The target is the metal binding domain of Ada from Roseobacteraceae: MTHPNRVQPDGTFLATPARGMLMGNRGVLHRDGVIGLARWKHRNWVCCEVSFRGRHRAIMPQGRWTALFFLDEAVAMAAGHRPCGQCRRNDYLAFAQAWEGAFGKWPGPRSADAILHGARAQPGGHMLRCHRAEARTLPHGAMFRTGGSDFLVVDGAARPYAPEGYGQPVALPEGRVDVLTAPPMCAVLLTGYRPRLHPSASGQVAAQRSDRTDASGVPPPAG

The starting design was a 94-residue minibinder: DDDDDDDKIDDDFVELQTSMVSLLVAVQKKGSKKASKAIKKAKKVVKKIEKKLVKKDDDDDDDDDDREDFKIALSLFKGLIKRFEKKLKKKKKS

In silico complex, binder last:
């Protein structure tokens, strides 16, 4: 049974067997076993390890918050989730340090979540925001949309996103794009926070046996 | 065109935050002219938001959680603008 709990970079939910590296929640989003229209019930959106201290977190605990899954941290950050201060303590501290570098002050997680929420949420509880910026100004780990497809910025290029992983790199588009990663998350990335990326972001894409298209802007064959 | 008619404070925050990212990029690339332009734009948007926050208080029809979230975010971004203004003044002196 596949629940629509795989969060896409734009914050929408997808029912897919694809597995994510990280999980989170936005409160109790289901009623009578069915996820409704609301996409959040609280403002403390974190991304957590799927297992912590040798324990596997339940996918959908009965009578508790609705479990959400992300391909990787870049998707989680685009969807508005920051590192969990418990199971991802070192990443949380790195995020707070990058925030302080960008904004001059780490105001604590509660205030940071309020700032993130004001930047990520459309009124009405259903959709996340995007904003316009030049693609070439986007930091490593940011995600954007152009031509109906979502992309990850990595190593000065763009990799197309799918729920199963990233595709072959392409040149960053000229001009402005719809940026899915909210501005304060972009600011954190600009100061050097390095999100945990799915292995497909590093040239480990399900590359074809021949890899004969490397002269057209595709990375060199794996090595 | 009257951008206050529909109470678009949320859209102004997106514009402010976009301007702040532009500022961070300009500072990293040491583009003092672009950084000064981004600061001026950000200040203009801050004034628009402050005006709308006064109108929201007068209407008093919204949940105070949303209003407090906007005030917290605005305060942080105003501090950031001030920080970068100071940083740009130090670079002009050198």
């Amino acid at each position: 049974m596949t629940h629509p709990n795989r969060v896409q970079p734009d914050g929408t939910f997808l029912a897919t067997p694809a597995r994510g590296m990280l999980m989170g929640n936005r409160g109790v989003l289901h009623r009578d076993g069915v996820i409704g229209l609301a996409r959040w019930k609280h403002r403390n959106w974190v991304c957590c390890e799927v297992s912590f201290r040798g324990r596997h977190r339940a996918i959908m605990p009965q009578g508790r918050w609705t479990a959400l899954f992300f391909l990787d941290e870049a998707v989680a950050m685009a969807a508005g989730h920051r590192p969990c201060g418990q199971c991802r303590r070192n990443d949380y501290l790195a995020f707070a340090q990058a925030w302080e570098g960008a904004f001059g002050k780490w105001p604590g997680p509660r205030s940071a979540d309020a700032i993130l929420h004001g930047a990520r949420a459309q009124p009405g509880g259903h959709m996340l925001r995007c904003h316009r910026a030049e693609a070439r100004t986007l930091p490593h780990g940011a995600m954007f949309r152009t031509g109906g497809s979502d992309f990850l910025v990595v190593d000065g290029a763009a990799r197309p996103y799918a729920p199963e992983g990233y595709g072959q790199p392409v040149a960053l588009p000229e001009g402005r794009v719809d940026v899915l990663t909210a501005p304060p998350m972009c600011a954190v990335l600009l100061t050097g926070y390095r999100p945990r990326l799915h292995p497909s972001a590093s040239g480990q894409v399900a590359a074809q046996r021949s890899d004969r298209t490397d002269a057209s802007g595709v990375p060199p064959p794996a090595g | 065109d009257d951008d206050d008619d529909d109470d678009k404070i949320d859209d102004d925050f997106v514009e402010l935050q976009t301007s702040m990212v532009s500022l961070l990029v300009a500072v990293q690339k040491k583009g003092s002219k672009k950084a000064s332009k981004a600061i001026k734009k950000a200040k203009k948007v801050v004034k628009k938001i402050e005006k709308k926050l006064v109108k929201k208080d007068d209407d008093d029809d919204d949940d105070d959680d949303d209003r407090e979230d906007f005030k917290i975010a605005l305060s942080l971004f105003k501090g950031l603008i001030k920080r970068f203004e100071k940083k740009l003044k130090k670079k002009k002196k050198s």

The site is largely helical. Binder helix 1 ran from target R129 past P183 and P184 to A187 and L190, while binder helix 3 reached from target R43 across I115 to F103. All structures here, and all judgments of whether binding rose, fell or held, came from computation, not measurement. Each variant was built on the best design so far, the incumbent, and compared with it.

T18->L was predicted to be neutral. The threonine in helix 1 only grazed target H131, R132 and P183, whereas leucine settled against H131 and P183. The added nonpolar contact brought no evident benefit, and T18 stayed.

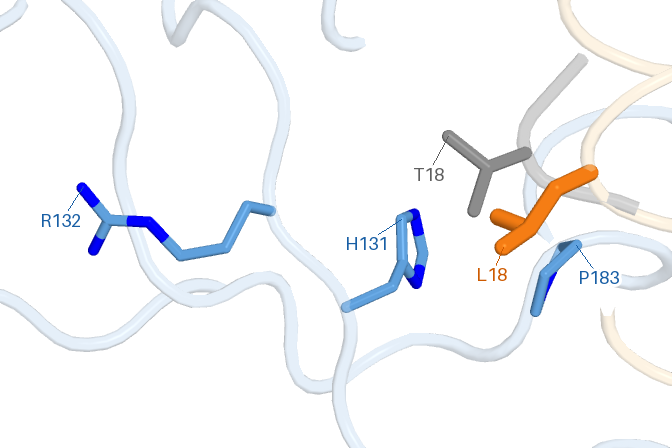
T18->L beside target H131, R132 and P183, with the old side chain gray, the new one orange and target residues blue. Only one of the repeated predictions is pictured each time, with dashes for its possible hydrogen bonds; the text counts only contacts that most of the models share.

Q28->L/R83->V was a large predicted loss. Q28 had hydrogen-bonded to the backbone of target L190, and R83 to that of G101 while resting on G104. Neither new side chain can donate a hydrogen bond, which may be why the variant could not be placed reliably on the target. The pair alone could not show which replacement mattered.

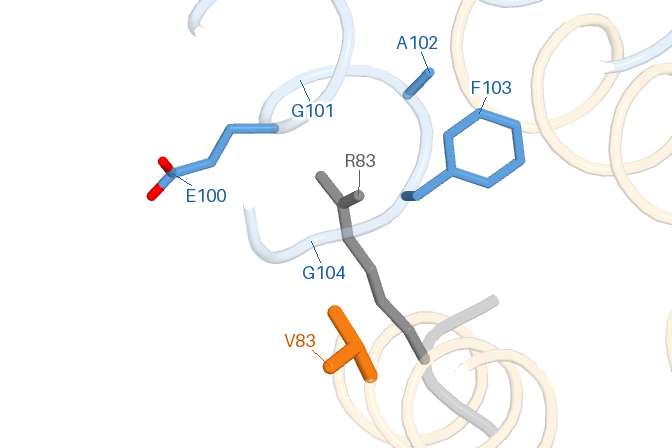
R83->V with target E100, G101, A102, F103 and G104.

D10->S gave a better predicted binder and became the incumbent. Aspartate had brushed target P123 and R129, and serine sat just as lightly near G118 and R129. Elsewhere, binder R83 lost its bond to G101. These contacts do not explain the gain.

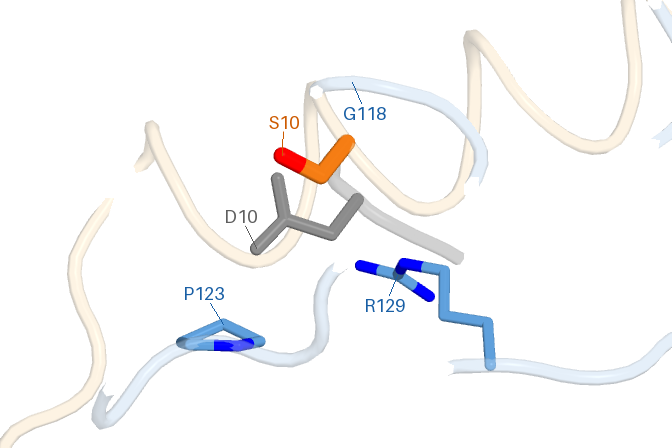
D10->S near target G118, P123 and R129.

T18->H/F70->S underperformed badly in silico. Histidine pressed against target H131 and P183, much as leucine had, and position 70 in helix 3 made no lasting target contact before or after. Binder V14 slipped off target A119, and L80 off A102. Either an ill-suited histidine or an effect of serine on the binder's own fold could have been responsible.

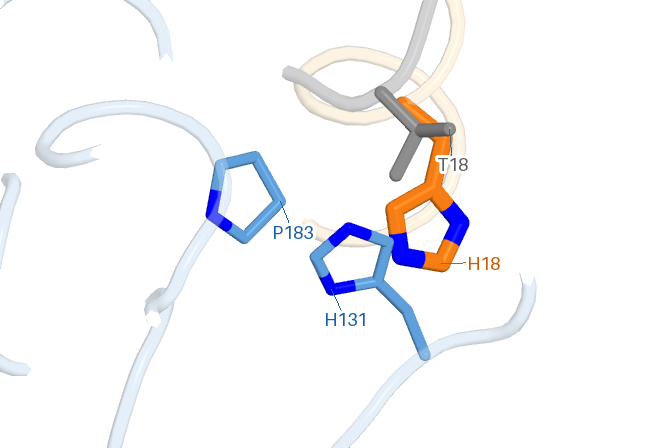
T18->H against target H131 and P183.

L24->I/F70->H was a large predicted gain, and both replacements were carried forward. Leucine had touched target A102, A187 and L190, and isoleucine kept to A187 and L190. H70 stayed clear of the target, though neighboring binder D69 gained a salt bridge to target R110. Isoleucine's branched shape may suit that nonpolar patch, but the credit cannot be divided between the replacements.

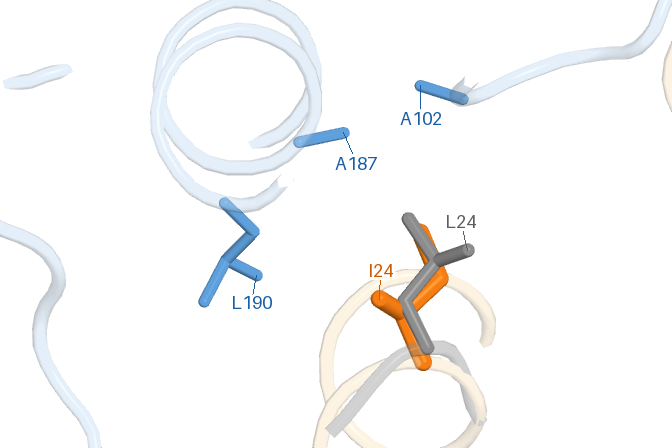
L24->I among target A102, A187 and L190.

L80->D was expected to reduce affinity sharply. Aspartate still lay against target F103, as leucine had, but a carboxylate probably pays heavily for shedding water beside an aromatic ring. Helix 1 contacts shifted too: I24 left target L190 for A102 and F103, and V25 lost T137.

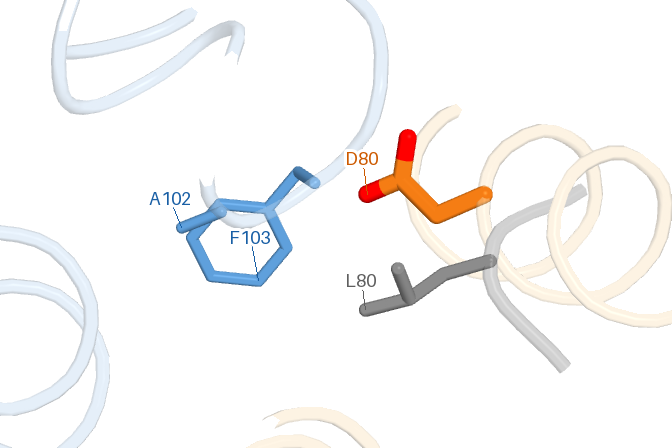
L80->D beside target A102 and F103.

R83->V, this time alone, made a much poorer predicted binder. In the incumbent, the arginine hydrogen-bonded to the backbone of target F103 and lay along G104. With valine, no trustworthy binding arrangement emerged. A long donor side chain seems necessary to reach this stretch of backbone, and its removal could have accounted for the earlier Q28->L/R83->V result.

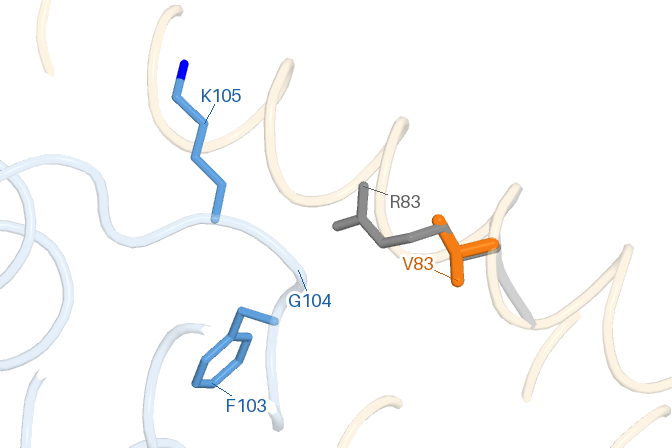
R83->V, with the variant laid onto the earlier design's pose, near target F103, G104 and K105.

D7->P/R83->E was predicted to be strongly deleterious. D7 had rested on target P123 and R83 had engaged F103 and G104, but neither new residue held any contact. Glutamate cannot donate to a backbone carbonyl, consistent with the valine result, although proline may also have disturbed helix 1.

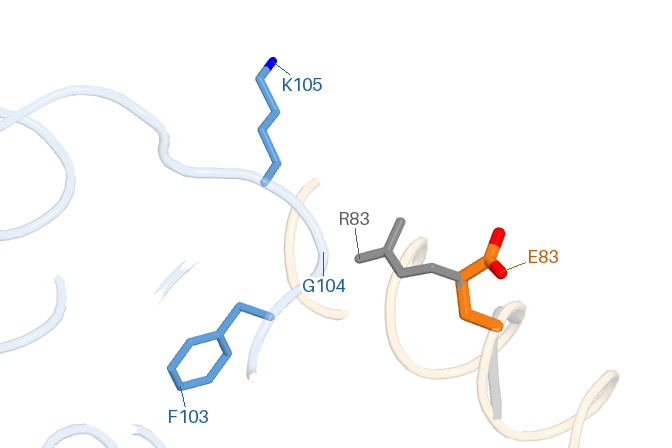
R83->E near target F103, G104 and K105.

Q28->M brought a large predicted loss. Methionine still reached target L190, but nonpolar contact took the place of glutamine's hydrogen bond to the backbone. This suggests that the amide mattered more than filling the space.

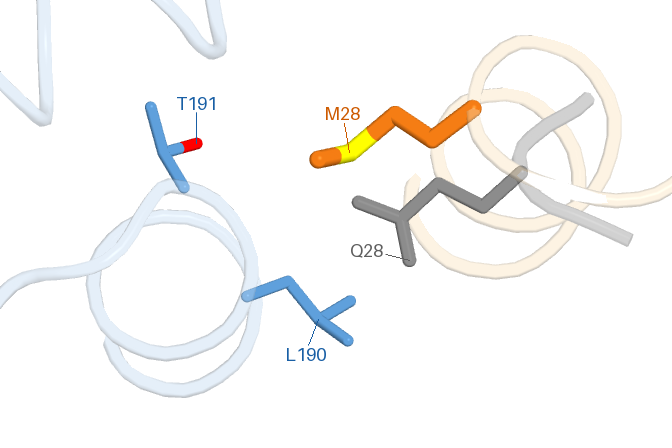
Q28->M beside target L190 and T191.

D11->S was expected to reduce affinity considerably. Aspartate had formed a salt bridge with target R129, which the short, neutral serine hardly reached. Binder V14 also lost target A119, and D69 lost R110. The same replacement had been a predicted gain at position 10, so the difference probably lay in D11 having a real charge pairing to lose.

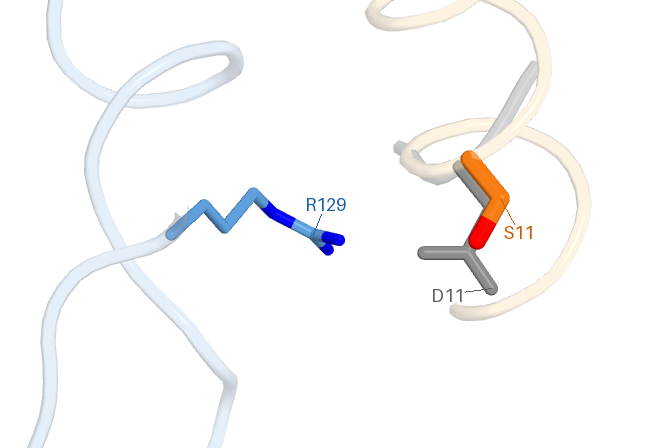
D11->S facing target R129.

I24->H/L76->E fell far below the incumbent in silico. I24 had nestled against target A187 and L190, and L76 against F103 and K105. The variant had no dependable docked position. Putting polar groups into nonpolar contacts on both helices is a plausible cause, though neither replacement was tested alone.

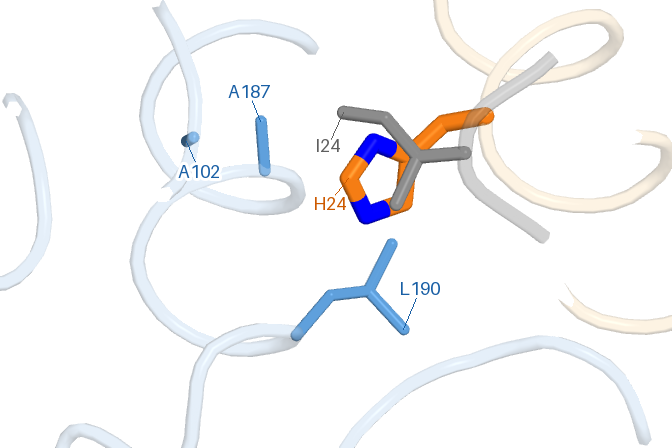
I24->H with target A102, A187 and L190.

V14->A/L80->T outperformed the incumbent in silico and replaced it. Alanine gave up valine's contact with target A119 but kept R129. Threonine stayed against target F103 and added a hydrogen bond to its backbone. Binder Q17 also gained a bond to the backbone of I115, and L76 reached W99. Smaller side chains may have let the helices seat better, and threonine, unlike aspartate, offers a methyl and a donor without a charge. Neither replacement can be credited separately.

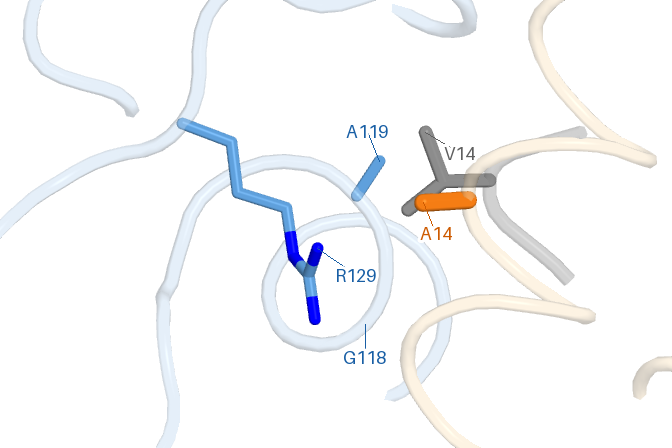
V14->A near target G118, A119 and R129.

D69->N left predicted binding about where it was and was not kept. Asparagine preserved the contact with target A114 but gave up the salt bridges to R43 and R110. Those pairings apparently contributed little, so loss of the R110 bridge is a weak explanation for the poorer variants above.

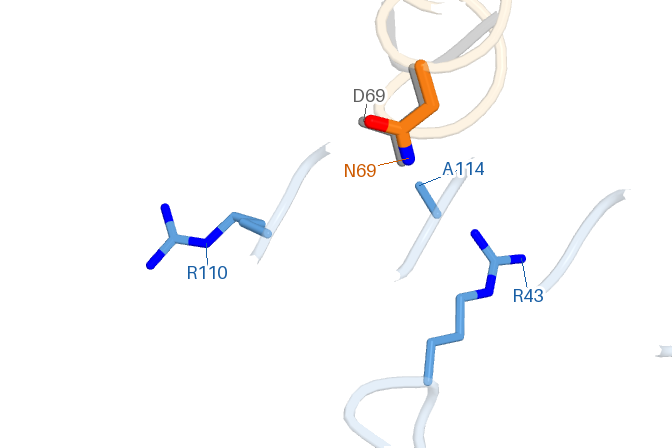
D69->N with target R43, R110 and A114.

D65->E was predicted to be neutral, so D65 remained. The longer glutamate turned a glancing approach to target R110 into a salt bridge. If that pair is exposed to water, the attraction may do little more than repay the cost of forming it.

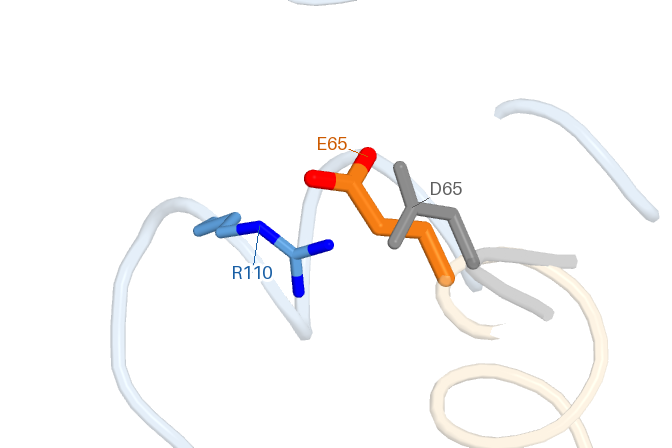
D65->E beside target R110.

F13->T/Q17->M gave a poorer predicted binder. Threonine met target G118, where phenylalanine had made no lasting contact. Methionine spread over I115, A119, P183 and P184 but could not keep glutamine's hydrogen bond to the I115 backbone. Binder S10 also lost a hydrogen bond to target R129, and T80 its snug fit with F103. The missing amide is a reasonable suspect, though F13->T may have contributed.

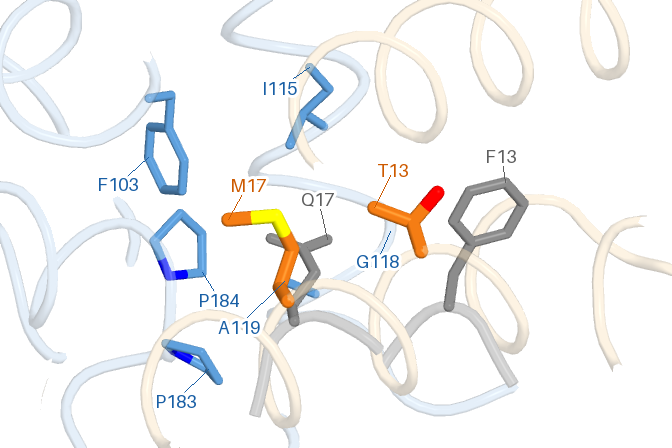
F13->T/Q17->M with target F103, I115, G118, A119, P183 and P184.

Q17->M/I24->V was predicted to be severely deleterious. Methionine lay against target A119, P183 and P184, again without the I115 bond. Valine touched A102 in place of A187 and L190, and binder Q28 lost its bond to the L190 backbone. Helix 1 thus seems to have loosened at separate points along its length.

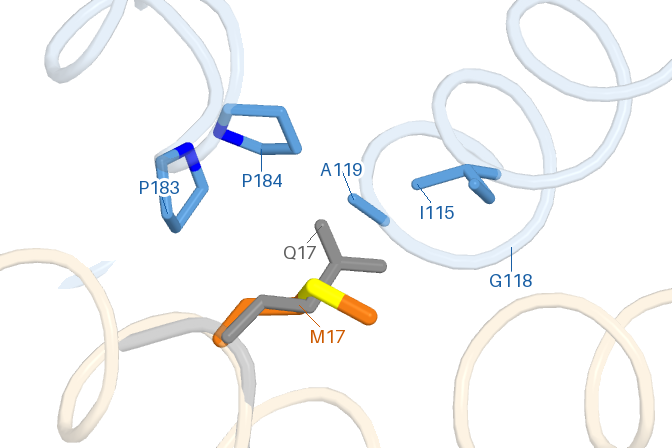
Q17->M with target I115, G118, A119, P183 and P184.

I24->V by itself was a predicted loss. One carbon shorter than isoleucine, valine only skimmed target A102, A187 and L190, so it probably underfilled the patch. Binder L76 also came away from target F103. The drop was smaller than with Q17->M included, suggesting that the methionine carried a cost of its own.

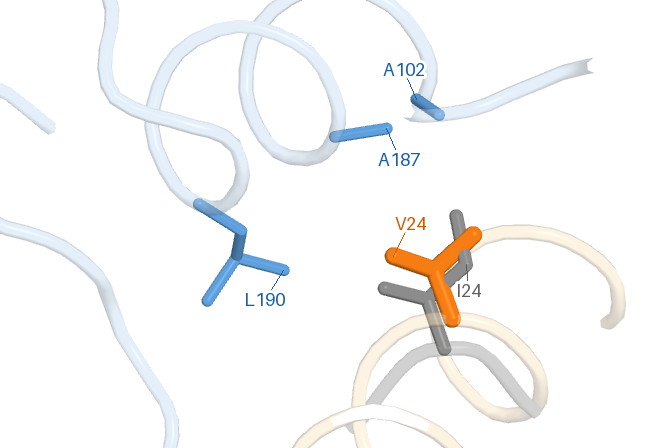
I24->V among target A102, A187 and L190.

D65->E/D69->N made no appreciable difference in silico and was not adopted. N69 again kept target A114 while losing the salt bridges to R43 and R110, and this time E65 merely grazed R110. That supports the inference that charge pairing from these positions was dispensable.

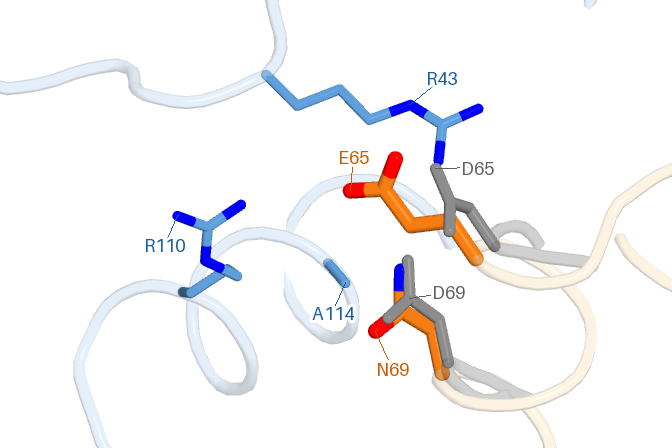
D65->E/D69->N near target R43, R110 and A114.

The best design overall carried D10->S/V14->A/L24->I/F70->H/L80->T. It was a far better predicted binder than the start, with a confidently modelled interface.

Its sequence was: DDDDDDDKISDDFAELQTSMVSLIVAVQKKGSKKASKAIKKAKKVVKKIEKKLVKKDDDDDDDDDDREDHKIALSLFKGTIKRFEKKLKKKKKS

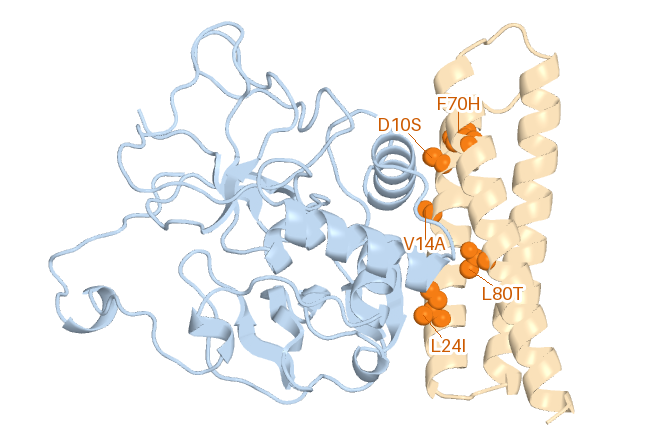
The whole final complex, with the target pale blue, the binder pale orange and side chains that differ from the start as orange spheres.

For this target, the predictions favor a nonpolar contact surface held in place by polar side chains that reach the target's backbone. On binder helix 1, that means an acid at 11 for target R129, glutamine at 28 for the L190 backbone, and probably glutamine at 17 for the I115 backbone. Position 24 wants an aliphatic side chain large enough to cover A187 and L190, with isoleucine in the best design. Serine at 10 was favored, as was alanine at 14 together with threonine at 80.

On binder helix 3, the predictions favor nonpolar L76 and F77 and uncharged T80 around target F103, with arginine at 83 reaching the nearby backbone, which in the final model was that of A102. H70 came along with I24 and has no demonstrated role of its own.

The predictions argue against acids beside target F103, shortening position 24, removing the charge at 11, and trading the backbone hydrogen bonds of 17, 28 or 83 for hydrophobic side chains. Extra bulk at 18 and salt bridges from 65 or 69 offered no predicted advantage.